Designing a minibinder against the Tol-pal system-associated acyl-CoA thioesterase

The target is the Tol-pal system-associated acyl-CoA thioesterase from Pseudomonadota.

Target sequence: MSSLFEWPVRVYYEDTDAEGVVYYANYLKFYERTRTEWLRSLGISQEILKNKHNIIFVVKNVSIDYRRPALLDDELTVTAEVAQLKGASMLFEHTVLKEGDELNKCSVTIVCVDGKTIRPTAIPDEIAKKMRDGLAGN

Starting binder sequence: GEIVLTLKSSSGKYFRVYVKDDGNKLTIRVEILDNTPDITPSNSSNSKNIFNFDDFKDFSSSKFKDKKKQLKAFIEEALKLFIGF

Backbone model:
Amino acid sequence: MSSLFEWPVRVYYEDTDAEGVVYYANYLKFYERTRTEWLRSLGISQEILKNKHNIIFVVKNVSIDYRRPALLDDELTVTAEVAQLKGASMLFEHTVLKEGDELNKCSVTIVCVDGKTIRPTAIPDEIAKKMRDGLAGN
Amino acid sequence: GEIVLTLKSSSGKYFRVYVKDDGNKLTIRVEILDNTPDITPSNSSNSKNIFNFDDFKDFSSSKFKDKKKQLKAFIEEALKLFIGF
């Protein structure tokens, strides 16, 4: 049983339309922030990815099911779970919760690419080990 | 129904957008296409059957008016996550 990574997000004025409703597009930023913080919690910073390994993680596809909107000043819990970890790609699942209620759910495929060529490349062994250890609850 | 759009980014990459509203939830999906869609063997970046994102002014009927604006913004934000778009 892997632990579920969670990250708090406060909805700011900049995230909402004139009626205080979060734009559909802004959830993409909440998911991305959460993935970045998951990696950071494993000791994997963007600096390490770029400077030590010369890789970046890019989105290949995204699917979101929207059920109810978030509103200005809401405190949200954004989850991240890796449903699949392959040699060069990952499938993330995200849920945005408000007080335990699901507002939306996202599936996103992330691909490891070489920072120069932008072609798919294997996730470096050091990085893959940190990810696997984090998923196993170590 | 589901609306399916095949679009070309300014960088010449193709992507597909799927939108479905089943009354219970709104699903938006975007994927990058690995290969050029079925178009002529000439340089595909100049194909007349390419749909620029802005050419979809006619997103569904008036019942999707508010969703049309947000869908465009969604696609723009999603493209920032894809390298080369």
């Amino acid at each position: 049983m892997s632990s579920l990574f969670e990250w708090p997000v406060r909805v700011y004025y900049e995230d909402t339309d004139a009626e205080g409703v979060v734009y559909y597009a802004n959830y993409l930023k909440f998911y991305e922030r959460t993935r970045t913080e998951w990696l950071r919690s494993l000791g994997i910073s963007q600096e390490i990815l770029k400077n030590k390994h010369n890789i970046i993680f890019v989105v290949k596809n995204v699917s979101i099911d929207y059920r109810r909107p978030a509103l200005l000043d809401d405190e949200l819990t954004v989850t991240a779970e890796v449903a699949q970890l392959k040699g060069a790609s990952m499938l993330f699942e995200h849920t945005v919760l408000k007080e335990g209620d699901e507002l939306n759910k996202c599936s996103v495929t992330i691909v490891c690419v070489d920072g120069k060529t932008i072609r798919p490349t294997a996730i470096p062994d050091e990085i893959a080990k940190k990810m696997r250890d984090g998923l196993a609850g170590n | 129904g589901e609306i399916v759009l095949t679009l070309k980014s300014s960088s010449g990459k193709y992507f597909r957008v799927y939108v479905k509203d089943d009354g219970n939830k709104l699903t938006i999906r975007v994927e990058i296409l690995d290969n050029t869609p079925d178009i002529t063997p000439s340089n595909s970046s100049n194909s007349k059957n390419i749909f620029n994102f802005d050419d979809f002014k006619d997103f569904s009927s008036s019942k999707f008016k508010d969703k049309k604006k947000q869908l465009k913004a969604f696609i723009e934000e999603a493209l920032k996550l894809f390298i080369g778009f």

All structures and effects described here are computed predictions, and none has been confirmed by experiment.

The first mutant makes the substitutions Glu31Arg, Ala73Met and Glu77Asn in the binder, and predicted affinity falls far below the baseline, our starting design. Helix residue Glu77 originally rests against the target's Ala25, Leu28 and Lys29. Nearby Ala73 just grazes target Ala25, as strand residue Glu31 does target Lys60 and Asn61. The mutant cannot be placed reliably, though an arginine beside a lysine and a bulkier residue at 73 are both plausible liabilities.

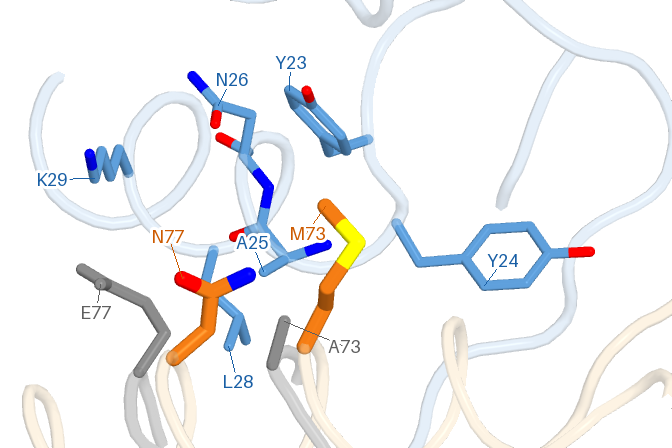
Glu77Asn and Ala73Met, laid onto the baseline pose near target Ala25, Leu28 and Lys29, with old side chains gray, new ones orange and target residues blue. In every panel, a dashed line is a polar contact in that particular model; the text follows the consensus of the predictions, so the two can differ.

Val30Lys with Phe74Tyr is predicted to be very damaging. In the baseline, Val30 forms a backbone hydrogen bond with target Val62, pairing a binder strand with a target strand. Phe74 reaches from the helix into a hydrophobic patch made of the target's Tyr24, Ala25, Leu28 and Ile64. No dependable complex emerges, perhaps because burying a charge or a hydroxyl here is costly.

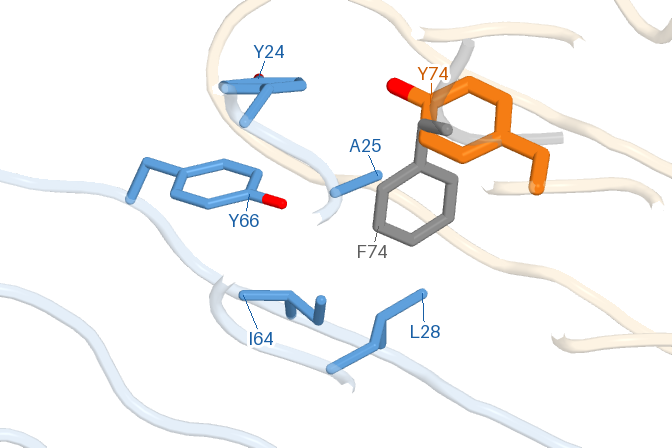
Phe74Tyr beside target Tyr24, Ala25, Leu28, Ile64 and Tyr66.

With Leu26Tyr, Gln70Phe and Glu77Asp, the modelled interaction gets much weaker. The binder's Leu26 lies against target Tyr24 and Tyr66 and shares a backbone hydrogen bond with the latter, while Gln70 hydrogen-bonds to the backbone of that same Tyr24. Two added rings might crowd this corner, but the mutant's position is too uncertain to tell.

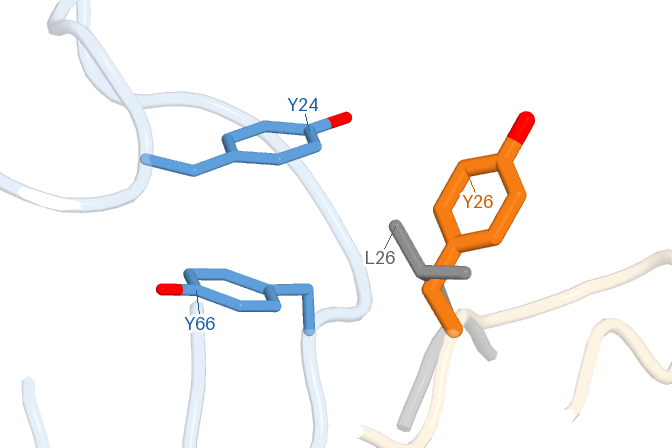
Leu26Tyr beside target Tyr24 and Tyr66.

A mutant combining Ile28Leu, Glu77Lys and Phe82Tyr scores far below the baseline and has no trustworthy binding mode. The binder's Ile28 normally pairs with the backbone of target Ile64 and touches Tyr66, while Phe82 covers target Val59 and Lys60. Leucine favors strands less than isoleucine does, and a lysine at 77 would face the target's Lys29. Either could contribute.

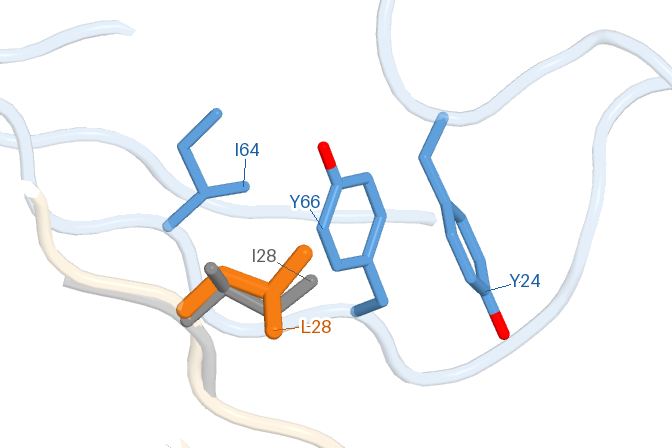
Ile28Leu beside target Tyr24, Ile64 and Tyr66.

For Val30Thr, Glu77Phe and Phe82Ser, the predicted effect is strongly negative. Thr30 preserves the backbone bond to target Val62, but Phe77 keeps only target Leu28 among the glutamate's partners, and little Ser82 hardly reaches target Val59 and Lys60. The binder's Phe64 gains contact with target Tyr24, which apparently cannot make up for the thinner packing along the helix.

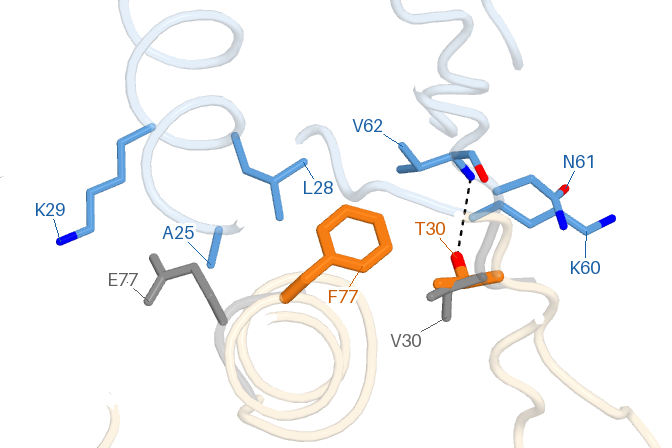
Glu77Phe and Val30Thr with target Ala25, Leu28, Lys29 and Lys60 through Val62.

Next come Leu26Lys, Ile32Val and Gln70Glu, and predicted affinity falls steeply. Ile32 holds one end of the strand pairing through a backbone bond to target Lys60. At the other end, the substitutions put charges by target Tyr24, and glutamate cannot donate a hydrogen bond as glutamine can. These are only suspects, since the mutant finds no clear place on the target.

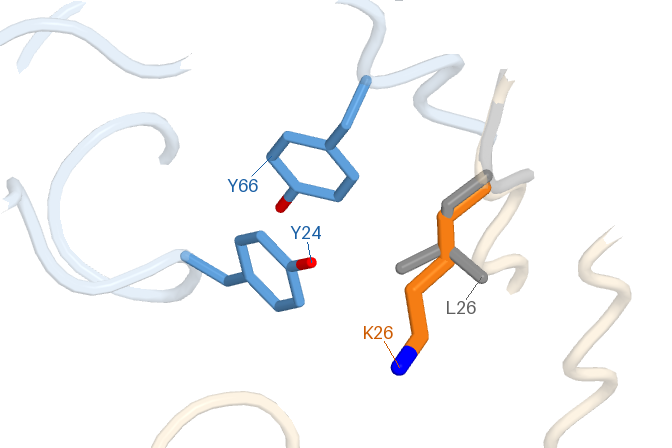
Leu26Lys beside target Tyr24 and Tyr66.

Pairing Phe74Met with Glu77Asp makes the modelled interaction far weaker. Of their former target partners, Met74 retains only Ala25 and Asp77 only Lys29, so both let go of Leu28. The binder shifts: its Asn24 takes over from Leu26 in bonding to the backbone of target Tyr66, and its Lys13 and Phe15 meet target Ile118. A looser hold on the hydrophobic patch may be what lets it slide.

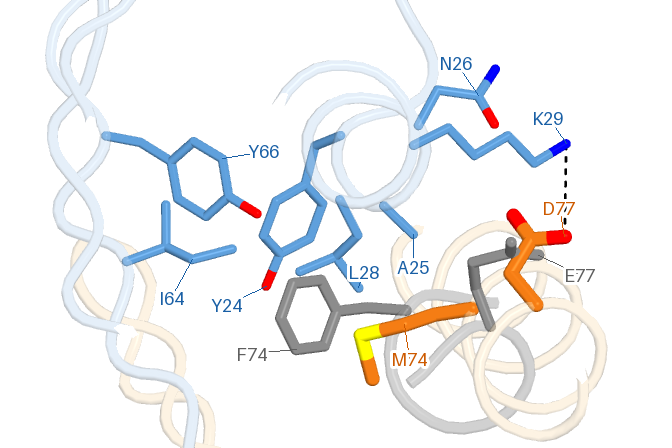
Phe74Met and Glu77Asp near target Tyr24, Ala25, Leu28, Lys29 and Ile64.

Ile28Tyr together with Glu77Met also scores well below the baseline, by a wide margin, and leaves the binder's placement unresolved. Tyrosine may be too large for the space Ile28 occupies beside target Tyr66. Methionine also removes the negative charge near target Lys29, so the two effects cannot be separated.

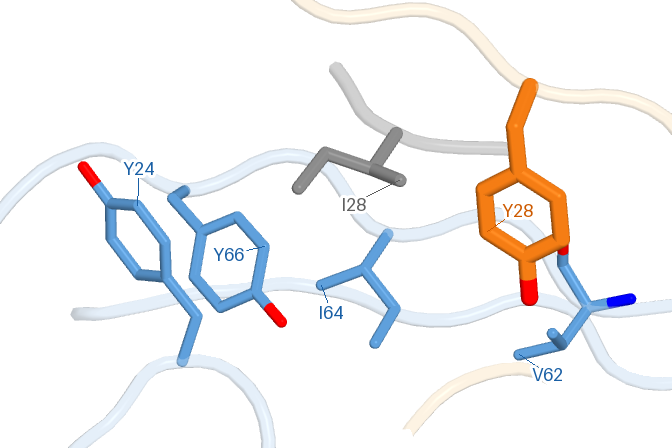
Ile28Tyr, laid onto the baseline pose, with target Tyr24, Val62, Ile64 and Tyr66.

The substitutions Lys25Tyr and Thr27His are predicted to be damaging, though less severely. Lys25, in the binder loop leading into the paired strand, forms a salt bridge with target Asp65 despite the positive Arg67 nearby. Tyr25 lies against both, touches target Tyr66 and hydrogen-bonds to Arg67. His27 keeps the threonine's hydrogen bond to Asp65 and adds packing. The lost salt bridge may outweigh these gains.

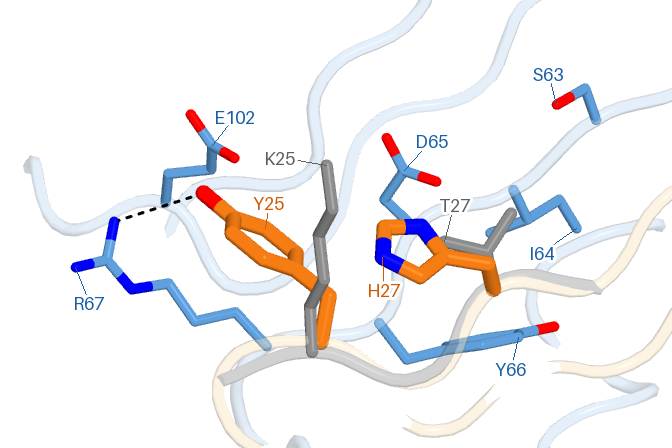
Lys25Tyr and Thr27His near target Asp65, Tyr66 and Arg67.

Gln70Tyr with Glu77Thr is predicted to be tolerated, with about the same affinity, and the baseline stays in place. Tyr70 gives up the hydrogen bond to target Tyr24 but still leans on that residue. Thr77 keeps contact with target Ala25, Leu28 and Lys29. This suggests that neither the bond at 70 nor the charge at 77 is essential when the packing survives.

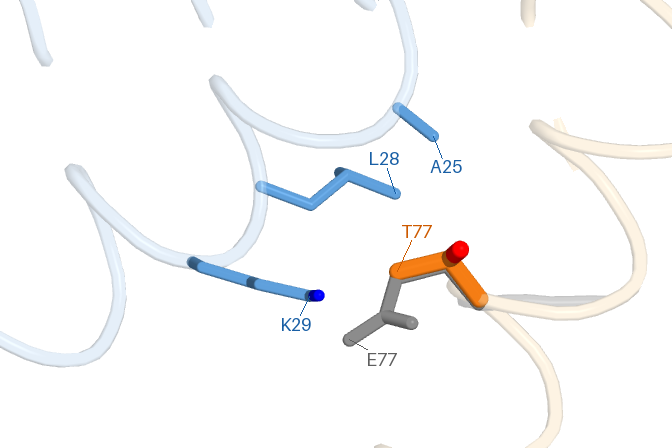
Glu77Thr beside target Ala25, Leu28 and Lys29.

When Phe74Met is combined with Glu77Val, predicted affinity falls sharply. The binder adopts a different pose, in which Met74 has no lasting contact with the target and Val77 touches target Ala25 and Leu28 but misses Lys29. Both methionine mutants withdraw from the hydrophobic patch, hinting that this flexible chain anchors poorly, although each also changes position 77.

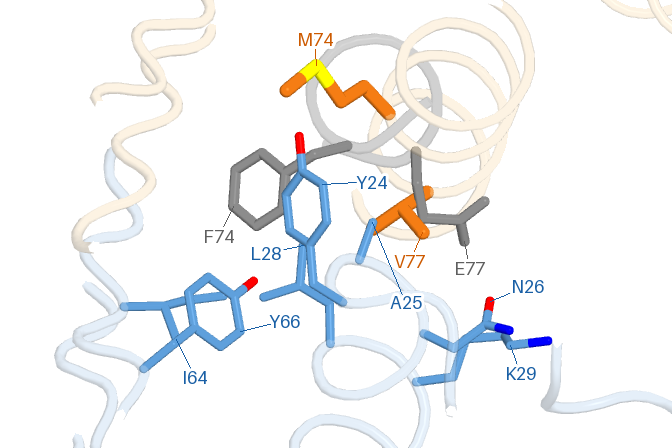
Phe74Met and Glu77Val near target Tyr24, Ala25, Leu28, Lys29 and Ile64.

With Ile32Phe, Leu71Ile and Phe82Met, predicted affinity rises, and all three are carried into a new baseline. Phe32 maintains the backbone bond to target Lys60. Met82 stays on target Val59 and trades Lys60 for Asn61, while position 71 makes no consistent target contact before or after. Moving a ring from helix to strand may improve the fit around Val59, but no single substitution can take the credit.

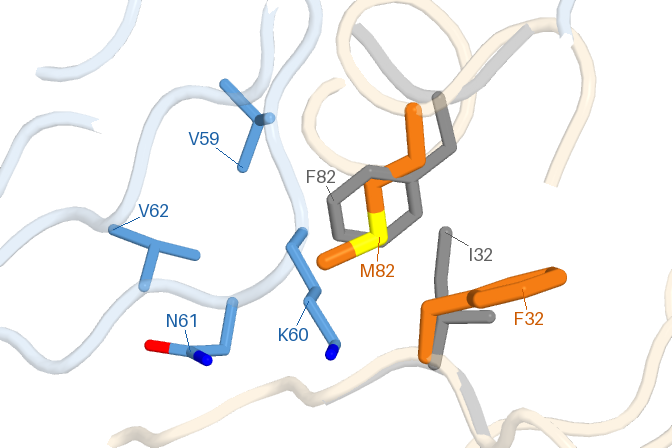
Phe82Met and Ile32Phe along target Val59, Lys60, Asn61 and Val62.

Adding Phe74Leu and Phe85Glu is predicted to be advantageous, and this mutant becomes the baseline. Phe74 had been touching the target's Tyr24, Ala25, Leu28, Ile64 and Tyr66, whereas Leu74 concentrates on Leu28 and Ile64. The binder's Val30 now nestles against target Val62, and its Gln70 loses touch with target Tyr23. A compact, branched side chain may let the surfaces settle together. Terminal Glu85 stays off the interface, like the phenylalanine it replaces, but could still contribute.

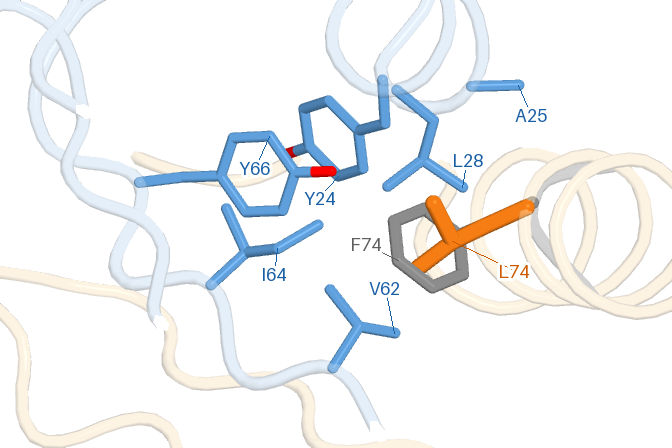
Phe74Leu among target Tyr24, Ala25, Leu28, Val62, Ile64 and Tyr66.

The mutant with Ile28Val, Glu31Lys and Ala73Val scores far below this baseline. Val28 keeps the backbone bond to target Ile64 and the contact with Tyr66, but no longer reaches target Tyr24 as isoleucine did. Lys31 and Val73 remain on the fringe, and the binder's Glu77 parts from target Lys29. A gap at 28, or repulsion between Lys31 and target Lys60, could be involved.

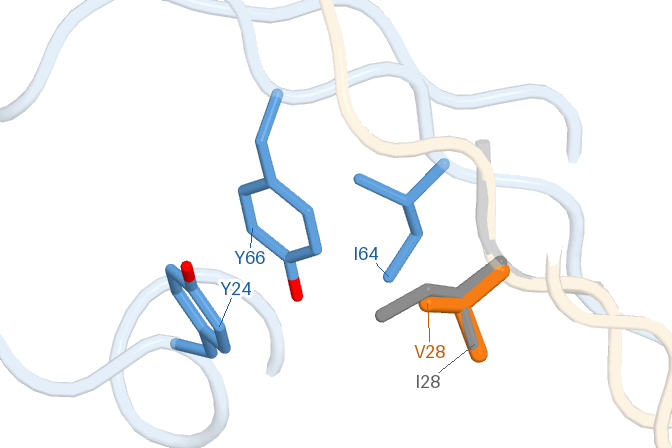
Ile28Val beside target Tyr24, Ile64 and Tyr66.

For Lys25Arg, Arg29Asn and Ile83Leu, the predicted effect is neutral, and the baseline is kept. Arg25 preserves the salt bridge to target Asp65 and still sits near Arg67. Asn29 retains contact with target Ser63 and adds hydrogen bonds to Asn61 and the Val62 backbone. Leu83 loses a faint touch on target Ile56, Val58 and Ile118. The binder's Leu26 gains packing with target Tyr66 as Ile28 leaves target Tyr24, so gains and losses may cancel.

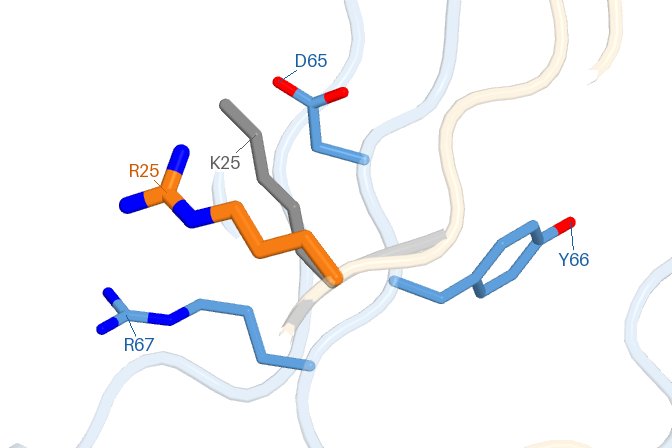
Lys25Arg beside target Asp65, Tyr66 and Arg67.

Lys25Arg paired with Ser42Ala makes the modelled interaction much weaker. The salt bridge to target Asp65 persists, and binder loop position 42 stays clear of the target with either residue. Leu26 again gains target Tyr66 while Ile28 loses target Tyr24. Since the previous mutant showed the same exchange, the contacts do not explain the drop.

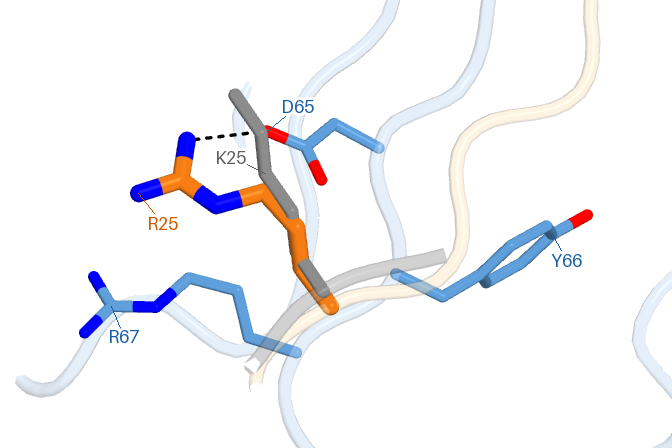
Lys25Arg near target Asp65, Tyr66 and Arg67.

Lys25Arg with Ser47Gly has a strongly negative predicted effect too. Arg25 still bridges to target Asp65 but no longer rests against Arg67, whose positive charge remains close, and Leu26 picks up target Tyr66. Position 47 lies away from the interface in another binder strand, which glycine could destabilize. Alternatively, arginine may carry a cost that its partners offset in the neutral mutant.

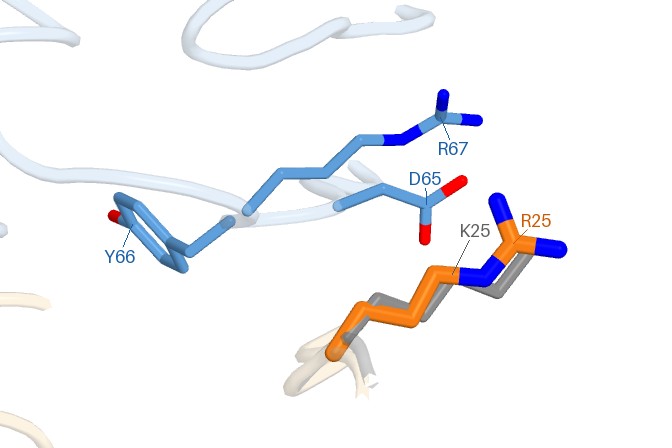
Lys25Arg with target Asp65, Tyr66 and Arg67.

The best design overall carries Ile32Phe, Leu71Ile, Phe74Leu, Phe82Met and Phe85Glu. Its predicted affinity is far above that of the starting design, and its interface is modelled with confidence.

Final binder sequence: GEIVLTLKSSSGKYFRVYVKDDGNKLTIRVEFLDNTPDITPSNSSNSKNIFNFDDFKDFSSSKFKDKKKQIKALIEEALKLMIGE

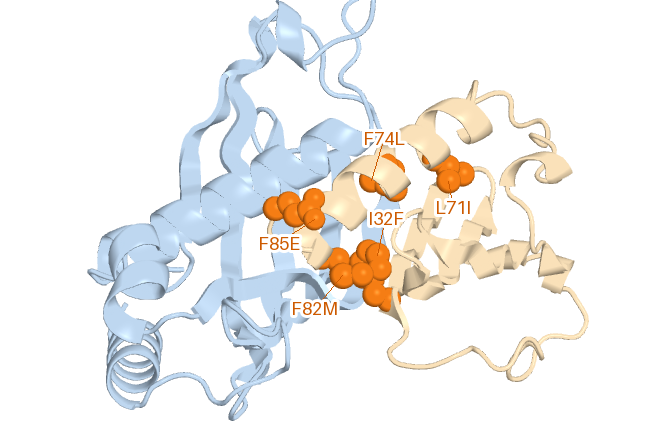
The whole final complex, with the target pale blue, the binder pale orange and the side chains that differ from the start as orange spheres.

The predictions favor a binder that extends the target's sheet. Binder positions 26, 28, 30 and 32 pair through their backbones with target Tyr66, Ile64, Val62 and Lys60, and hydrophobic side chains suit them all: leucine at 26, isoleucine reaching both target Tyr24 and Tyr66 at 28, valine at 30, and phenylalanine over target Val59 and Lys60 at 32. Polar contacts flank this core, with the binder's Lys25 and Thr27 engaging target Asp65 and its Asp34 forming a salt bridge with target Lys60.

On the binder's helix, the favored arrangement has Leu74 against target Leu28 and Ile64, and Leu81 against target Leu28 and Val59, with a backbone bond to the latter. Position 70 should cover target Tyr24 and position 77 should reach target Leu28 and Lys29, as glutamine and glutamate do, or tyrosine and threonine together.

The predictions argue against charged or polar residues at 26 and 30, other shapes at 28, methionine or tyrosine at 74, positive charge at 31 or 77, and giving up the salt bridge at 25. Each of these was tried alongside other substitutions, so the warnings are firmer for the combinations than for any one residue.